Substitutions in a minibinder against a Streptosporangiaceae polyketide cyclase family protein

The target was a polyketide cyclase/dehydrase/lipid transport protein from Streptosporangiaceae, or possibly one domain of it, and the binder was a helical miniprotein of 91 residues. All structures and outcomes here were computed from models of the interface, and none was measured.

Target sequence: MHFETTIDIDAPLERIWRVMTDIARWPAFMPTVTSVERLGDGPPALGGRIRIKQPGLPALLWRVTEFDEGSSFGWRSAGAGLTTVAGHTLTPRTAGASLRLTIDQSGPAAPLIGLLTKGRTTRYVRTEAESIKRRCEG

Starting design: SGEAVRKYKENADFILDFVGEVQEIEEEYVEAIDALGLEEEEAEARKEAFSLLAFRALLRVALAIAAGEPDYRETRREKIEGSKRIVRAAQ

A model of the two together, with the target as the first chain:
Amino acid sequence: MHFETTIDIDAPLERIWRVMTDIARWPAFMPTVTSVERLGDGPPALGGRIRIKQPGLPALLWRVTEFDEGSSFGWRSAGAGLTTVAGHTLTPRTAGASLRLTIDQSGPAAPLIGLLTKGRTTRYVRTEAESIKRRCEG
Amino acid sequence: SGEAVRKYKENADFILDFVGEVQEIEEEYVEAIDALGLEEEEAEARKEAFSLLAFRALLRVALAIAAGEPDYRETRREKIEGSKRIVRAAQ
């Protein structure tokens, strides 16, 4: 399964990047995230691990697999025959930036998990994008 | 019916919760294997074997629920404990 959404945000790119990457604050404004817990002592970017709990989903452990300051970051959760990869990309515009969110689910368990989640995954990605937009523009 | 929808959601949540728990255990296994300093081929073989075991555990639990087995919660507990035992043996 692959899904992506793009949303234009009317705010300085640096502000958008700060809102996106300060994931400890996400529960304060993002209704699709109940809690965020950083694990380990490593750098806060590449290789970092984060447990994220979302409504109606289990707490998942994510590992940051890509981090390009001011431009993009991505993370991966894997196991039990399911791999989920999520990407976040900012592209500058004349005014503000465009945010692209992607999610990919693969592995032998993906069909079962897709059935059990019934579009919740794609709805949460859209809500994440809209929540970031509202936080940046408010 | 409202009862059938409620039961479906409970079963789905149970399976999804199991996936999350096993994914964390599998990550612990990967870390334990990496700490051993094994040759790349051996490390990958052990990780792949664990990944297959974890997927089979998911299938076993999902099938127990689909078959209406009354002790599917015990089946889940057994799979979780078995997976954790393997991680501890690698540490």

The binder's first helix made most of the contacts. Its Ala12, Ile15 and Leu16 lay against a largely nonpolar patch formed by target Pro58, Ile113, Leu116 and Thr117. Further along, binder Val22, Gln23 and Glu26 met the target's strand and loop from Ser77 to Leu82, while binder Glu24, Glu27 and Glu31 formed salt bridges with a cluster of target arginines, Arg49, Arg51 and Arg63. From the second helix, Phe55 rested on target loop residues Ala80, Gly81 and Pro108 and on neighbouring Ala109.

Each round made substitutions in the template, meaning the best binder so far, and was judged against it.

Round 1. Gln23→His/Phe55→Ile left predicted binding about the same. Histidine kept the hydrogen bond to target Ser77 and reached target Leu60 and Leu61, while the smaller isoleucine lost target Ala80 and Ala109. A gain and a loss may have cancelled. The starting design remained the template.

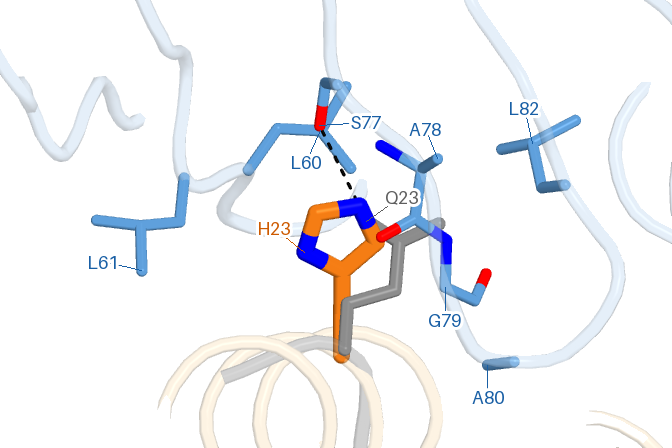
Gln23→His beside target Leu60, Leu61 and Ser77, with the old side chain gray, the new one orange and target residues blue. In every panel, a dashed line is a polar contact in that particular model; the text goes by what most predictions agree on, which may be fewer bonds.

Round 2. Tyr8→Arg/Glu27→Leu/Phe55→Glu was predicted to impair binding. Leu27 gave up the salt bridge to target Arg63 and the contact with target Leu61. Glu55 touched only Gly81 and Pro108 of the target patch that phenylalanine had covered, bringing a charge to an uncharged surface. Either change could have been costly, as could the arginine that grazed target Leu116.

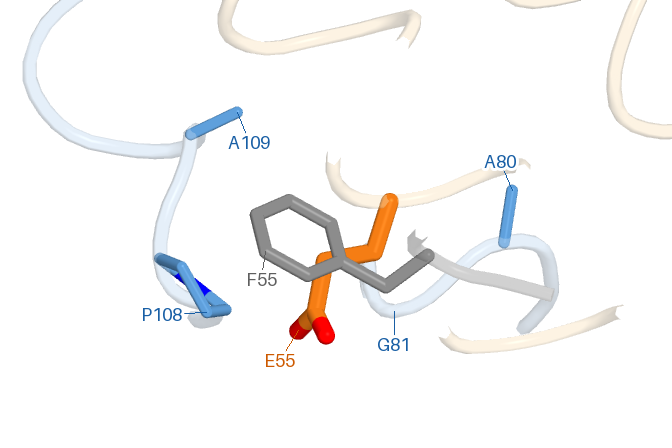
Phe55→Glu with target Ala80, Gly81, Pro108 and Ala109.

Round 3. Glu24→Leu/Glu31→Ile/Ala54→Val was predicted to be harmless, and the template stayed. Positions 24 and 31 lost their salt bridges to the target arginines, while Val54 settled against target Ala80, which alanine had only brushed. Those bridges may have been worth little, or new packing may have offset them.

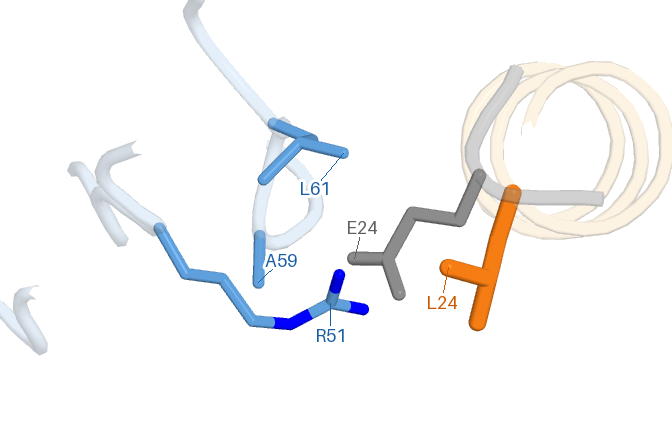
Glu24→Leu near target Arg51, Ala59 and Leu61.

Round 4. With Tyr8→Gln/Gln23→Phe/Phe55→Arg, predicted affinity fell sharply. The binder could not be placed reliably on the target, so there were no new contacts to interpret. Phenylalanine cannot make glutamine's side-chain hydrogen bonds, and arginine may suit the patch under position 55 poorly, but both explanations are conjecture.

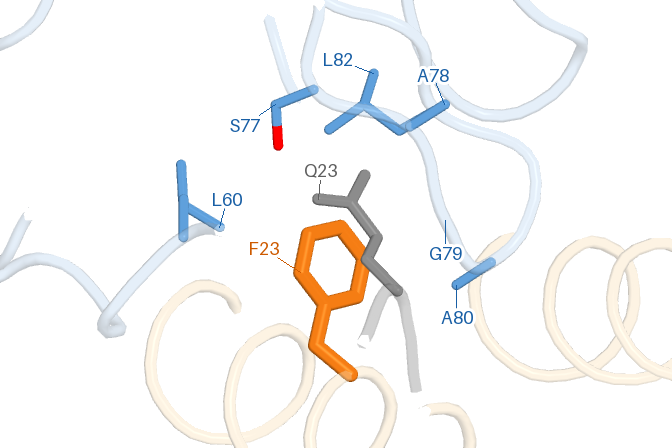
Gln23→Phe with target Leu60, Ser77, Gly79 and Leu82.

Round 5. Gln23→Arg/Glu27→Trp was predicted to improve binding, and both entered the template. Arg23 kept the hydrogen bonds to target Ser77 and the backbone of Gly79 and Leu82, added one to the Ser77 backbone, and reached target Leu60. Trp27 exchanged the salt bridge to target Arg63 for packing against target Arg49. Elsewhere, binder Tyr8 engaged target Leu112 and Leu115. Arginine's length and hydrogen-bond donors plausibly suited this site, though neither substitution was tested alone.

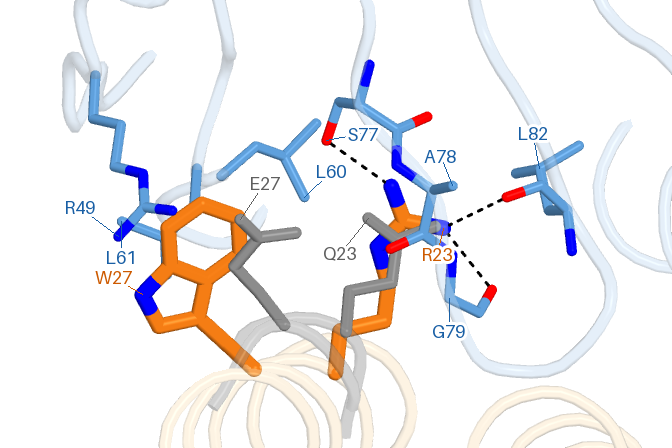
Gln23→Arg/Glu27→Trp among target Arg49, Leu60, Leu61 and Ser77.

Round 6. Predicted binding was reduced by Tyr8→Gln/Val22→Leu. Tyrosine had lain against target Leu112, Leu115 and Leu116 and hydrogen-bonded to the Leu112 backbone, whereas glutamine found no lasting contact. Leu22 sat more firmly on target Ala80 than valine had, so uncovering the leucines seemed the likelier cause.

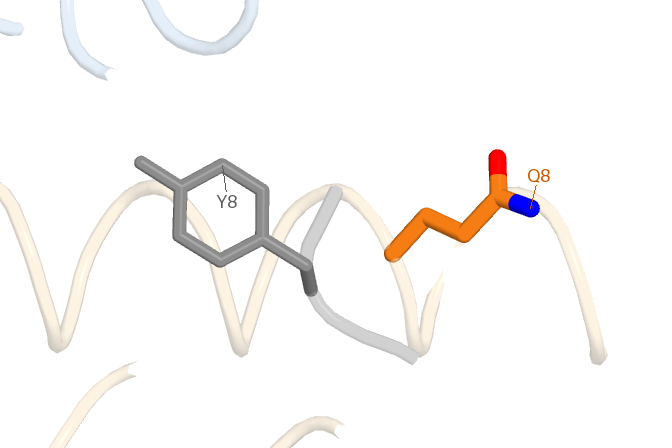
Tyr8→Gln, with the old binder laid onto the new pose and no target residue near enough to draw.

Round 7. Predicted affinity rose with Val19→Phe/Val22→Leu, and both were carried forward. Val19 had scarcely reached target Ile113, but the phenyl ring spanned target Ala80, Leu82 and Ile113, linking the loop to the helix. Binder Leu16 and Leu58 also gained contacts on that helix. Leu22 only skimmed target Ala80, as valine had, so the contacts pointed toward Phe19 without isolating it.

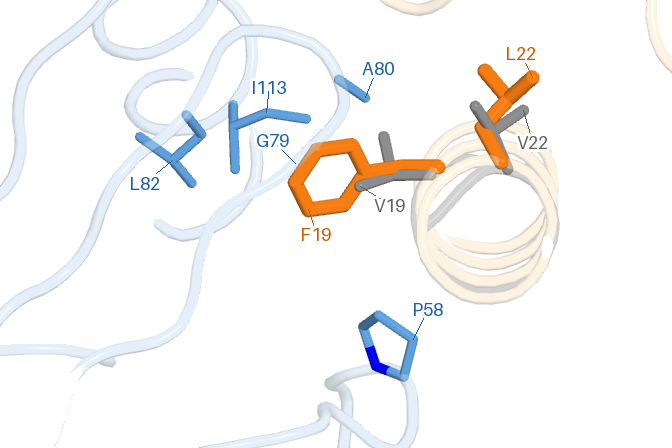
Val19→Phe/Val22→Leu facing target Ala80, Leu82 and Ile113.

Round 8. Tyr8→Arg/Glu31→Leu made little difference to predicted binding and was not kept. Arg8 left the target leucines and lay near the like charge of target Lys118, and Leu31 lost the salt bridge to target Arg49. Binder Ser51 gained a hydrogen bond to the backbone of target Gly81, but the contacts did not fully explain why the losses were tolerated.

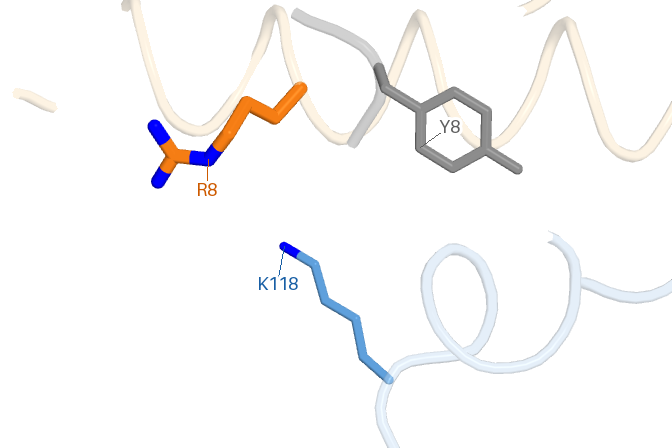
Tyr8→Arg near target Lys118, with the old binder laid onto the new pose.

Round 9. Leu22→Tyr/Glu26→Lys was predicted to be very harmful. Tyr22 remained at the edge of target Ala80. Lys26 still touched target Gly79 but lost the hydrogen bond to the Ala80 backbone, probably because lysine cannot accept one as glutamate does. Binder Tyr8 also came away from target Leu112 and Leu115, suggesting a disturbance along the helix.

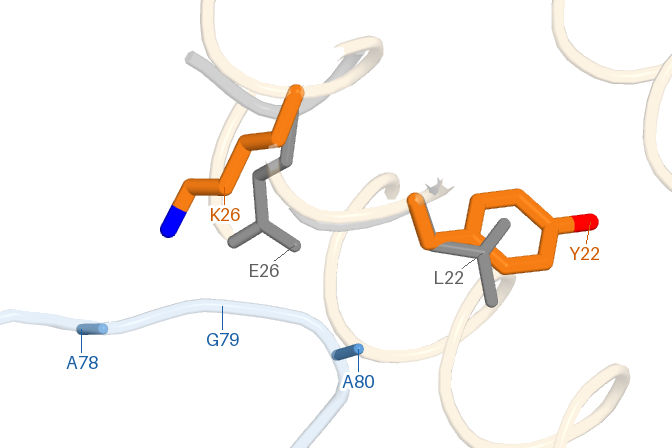
Leu22→Tyr/Glu26→Lys beside target Ala78, Gly79 and Ala80.

Round 10. Glu24→Phe/Trp27→Met lowered predicted affinity. Phe24 leaned on target Arg51 in place of a salt bridge, and Met27 kept target Leu61 but lost Arg49. Binder Tyr8 and Arg23 also lost hydrogen bonds to the target backbone. Having no acid at either position may have matched this basic surface poorly.

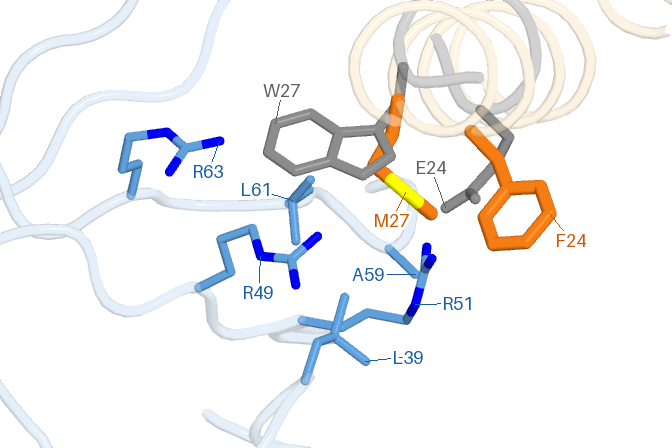
Glu24→Phe/Trp27→Met with target Arg49, Arg51, Leu61 and Arg63.

Round 11. Ser51→Ile/Phe55→Glu was predicted to be harmful. Binder position 51 was marginal to the interface with either side chain. Glu55 stayed against the target loops but lost target Ala109, and binder Tyr8 slipped off target Leu112 and Leu115. As in round 2, a carboxylate probably paid for shedding water without finding a charged partner.

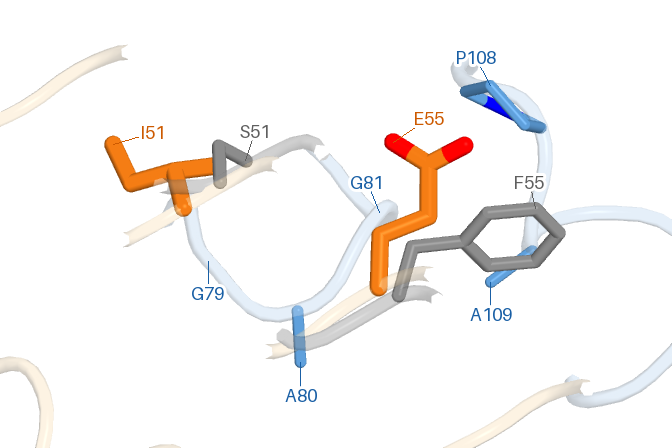
Ser51→Ile/Phe55→Glu by target Ala80, Gly81, Pro108 and Ala109.

Round 12. Tyr8→Leu/Trp27→Glu/Ile80→Val was predicted to be helpful and became the template. Leu8 held target Leu112 and Leu115 without tyrosine's hydrogen bond, and binder Val5 joined it on Leu115. The restored Glu27 took over the salt bridge to target Arg51 from binder Glu24, while binder Ser51 gained a hydrogen bond to the backbone of target Ala80. Binder position 80, in the third helix, had no stable target contact before or after. The benefit could not be assigned to any one substitution.

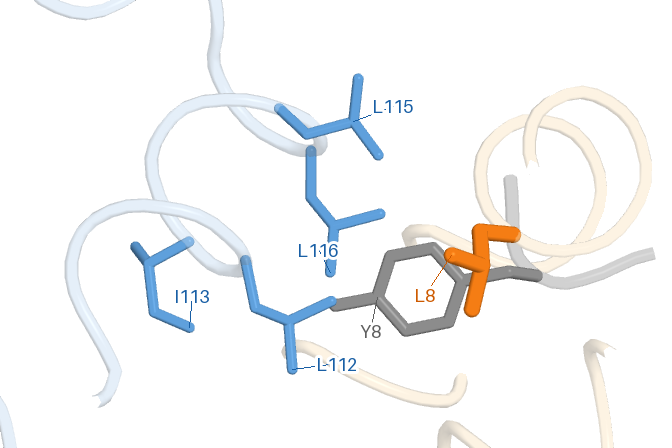
Tyr8→Leu with target Leu112, Ile113, Leu115 and Leu116.

Round 13. Predicted affinity fell with Phe19→Ala/Glu27→Asp. Alanine lost the ring's contacts with target Ala80, Leu82 and Ile113. Aspartate still touched target Leu61 but no longer paired with target Arg51. Both side chains were shorter than before, so lost reach was a plausible explanation at either site.

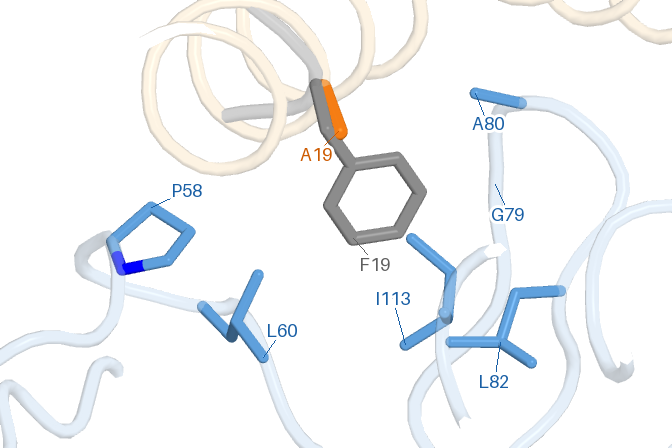
Phe19→Ala opposite target Ala80, Leu82 and Ile113.

Round 14. Arg23→Gln/Ala64→Met reduced predicted binding. Glutamine hydrogen-bonded to target Ser77 and the Gly79 backbone but fell short of target Leu60. Binder position 64 stayed out of steady contact, so the result supported a role for arginine's length, although an indirect effect of methionine remained possible.

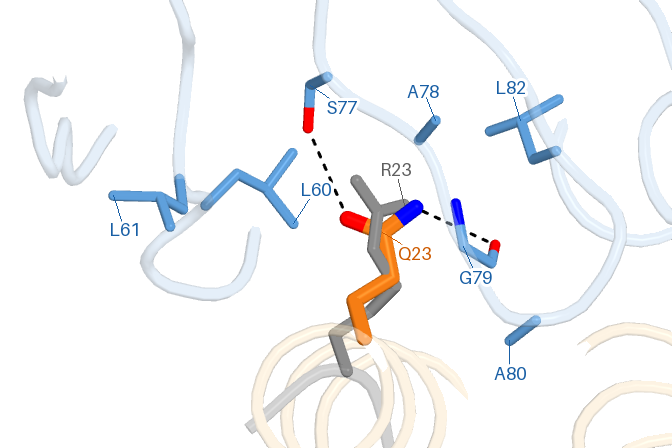
Arg23→Gln beside target Leu60, Ser77, Ala78 and Gly79.

Round 15. Arg23→Phe/Leu58→Glu was predicted to impair binding. Phe23 covered target Leu60, Leu61, Ala78 and Gly79 but offered no hydrogen bond to Ser77. Glu58 set a charge against target Leu112 where a leucine had been, and binder Leu8 lost that same partner. Each substitution arguably mismatched the polarity of its site.

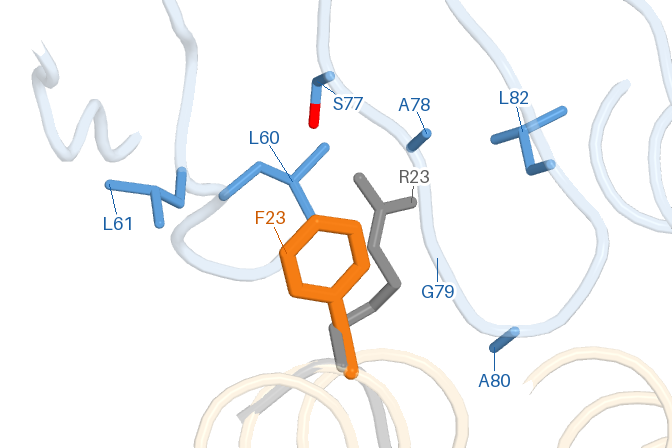
Arg23→Phe among target Leu60, Leu61, Ser77 and Gly79.

Round 16. Predicted binding was essentially unchanged by Lys9→Met/Ala12→Trp, so the template stood. Met9 kept target Leu115 and added Lys118, while Trp12 kept target Leu116 and added Gly56, Lys118 and Arg120. The wider footprint may have counted for little because it relied largely on flexible, charged side chains.

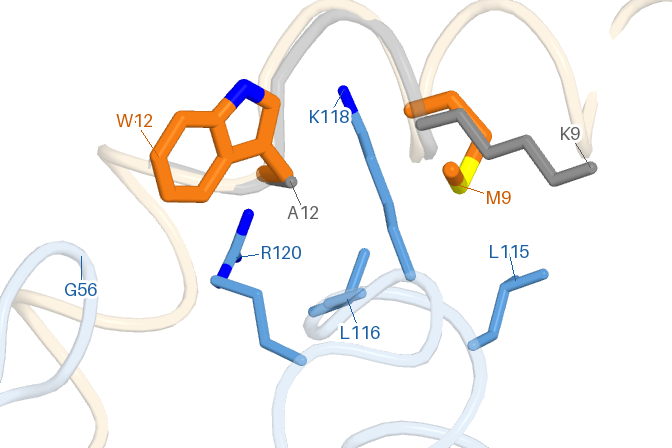
Lys9→Met/Ala12→Trp with target Gly56, Leu115, Leu116, Lys118 and Arg120.

Round 17. Gly20→Pro/Phe55→Ser brought a large fall in predicted affinity. Pro20 made closer contact with target Pro58 than glycine had, but proline tends to distort the middle of a helix. Ser55 hardly reached the target loops that phenylalanine had covered. Helix strain and lost packing may both have contributed.

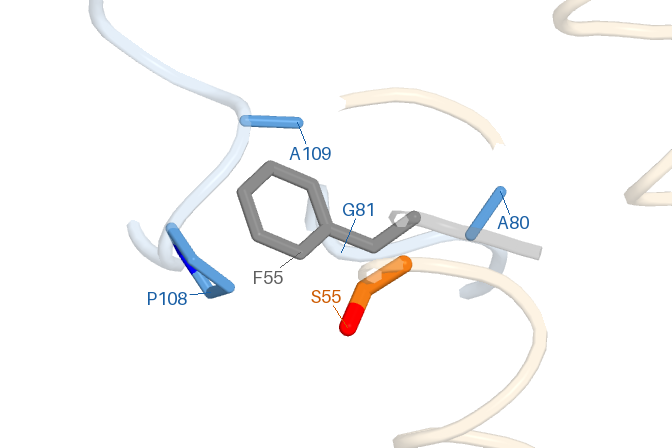
Phe55→Ser with target Ala80, Gly81, Pro108 and Ala109.

The best design was the template from round 12, whose predicted binding was far better than that of the start and whose interface was modelled with confidence. It carried Tyr8→Leu/Val19→Phe/Val22→Leu/Gln23→Arg/Ile80→Val, with position 27 back at glutamate.

Final design: SGEAVRKLKENADFILDFFGELREIEEEYVEAIDALGLEEEEAEARKEAFSLLAFRALLRVALAIAAGEPDYRETRREKVEGSKRIVRAAQ

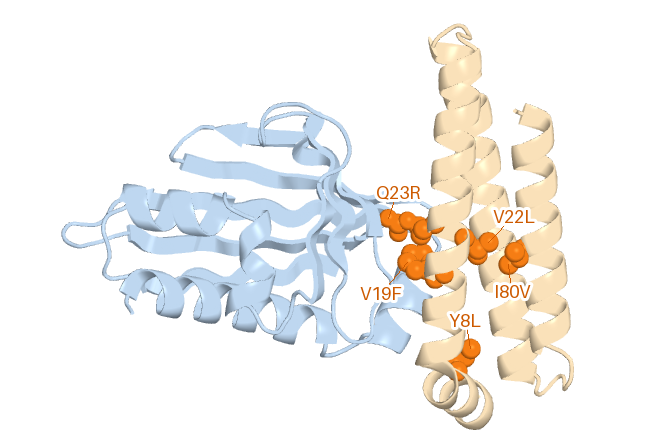
The final complex, with the target pale blue, the binder pale orange and side chains that differ from the start as orange spheres.

Overall, the predictions favored a nonpolar binder face along the target helix from Leu112 to Leu116, supplied by Val5, Leu8, Ala12, Ile15, Leu16 and Leu58. They favored phenylalanine at binder position 19, spanning target Ala80, Leu82 and Ile113, and a bulky nonpolar residue at 55, over target Gly81 and Pro108. The preferred polar residues were arginine at 23, which both reached target Leu60 and hydrogen-bonded to Ser77, and glutamate at 26, against the backbone of target Ala80. Glutamate at 27 complemented the target arginines, although tryptophan there also featured in an improved design.

The predictions disfavored variants with a charge or serine at binder position 55, alanine at 19, proline at 20, phenylalanine at 23, lysine at 26 or glutamate at 58, each of which was tried only alongside other substitutions. They showed little need for the salt bridges from position 31, and no clear reward for methionine at 9 with tryptophan at 12.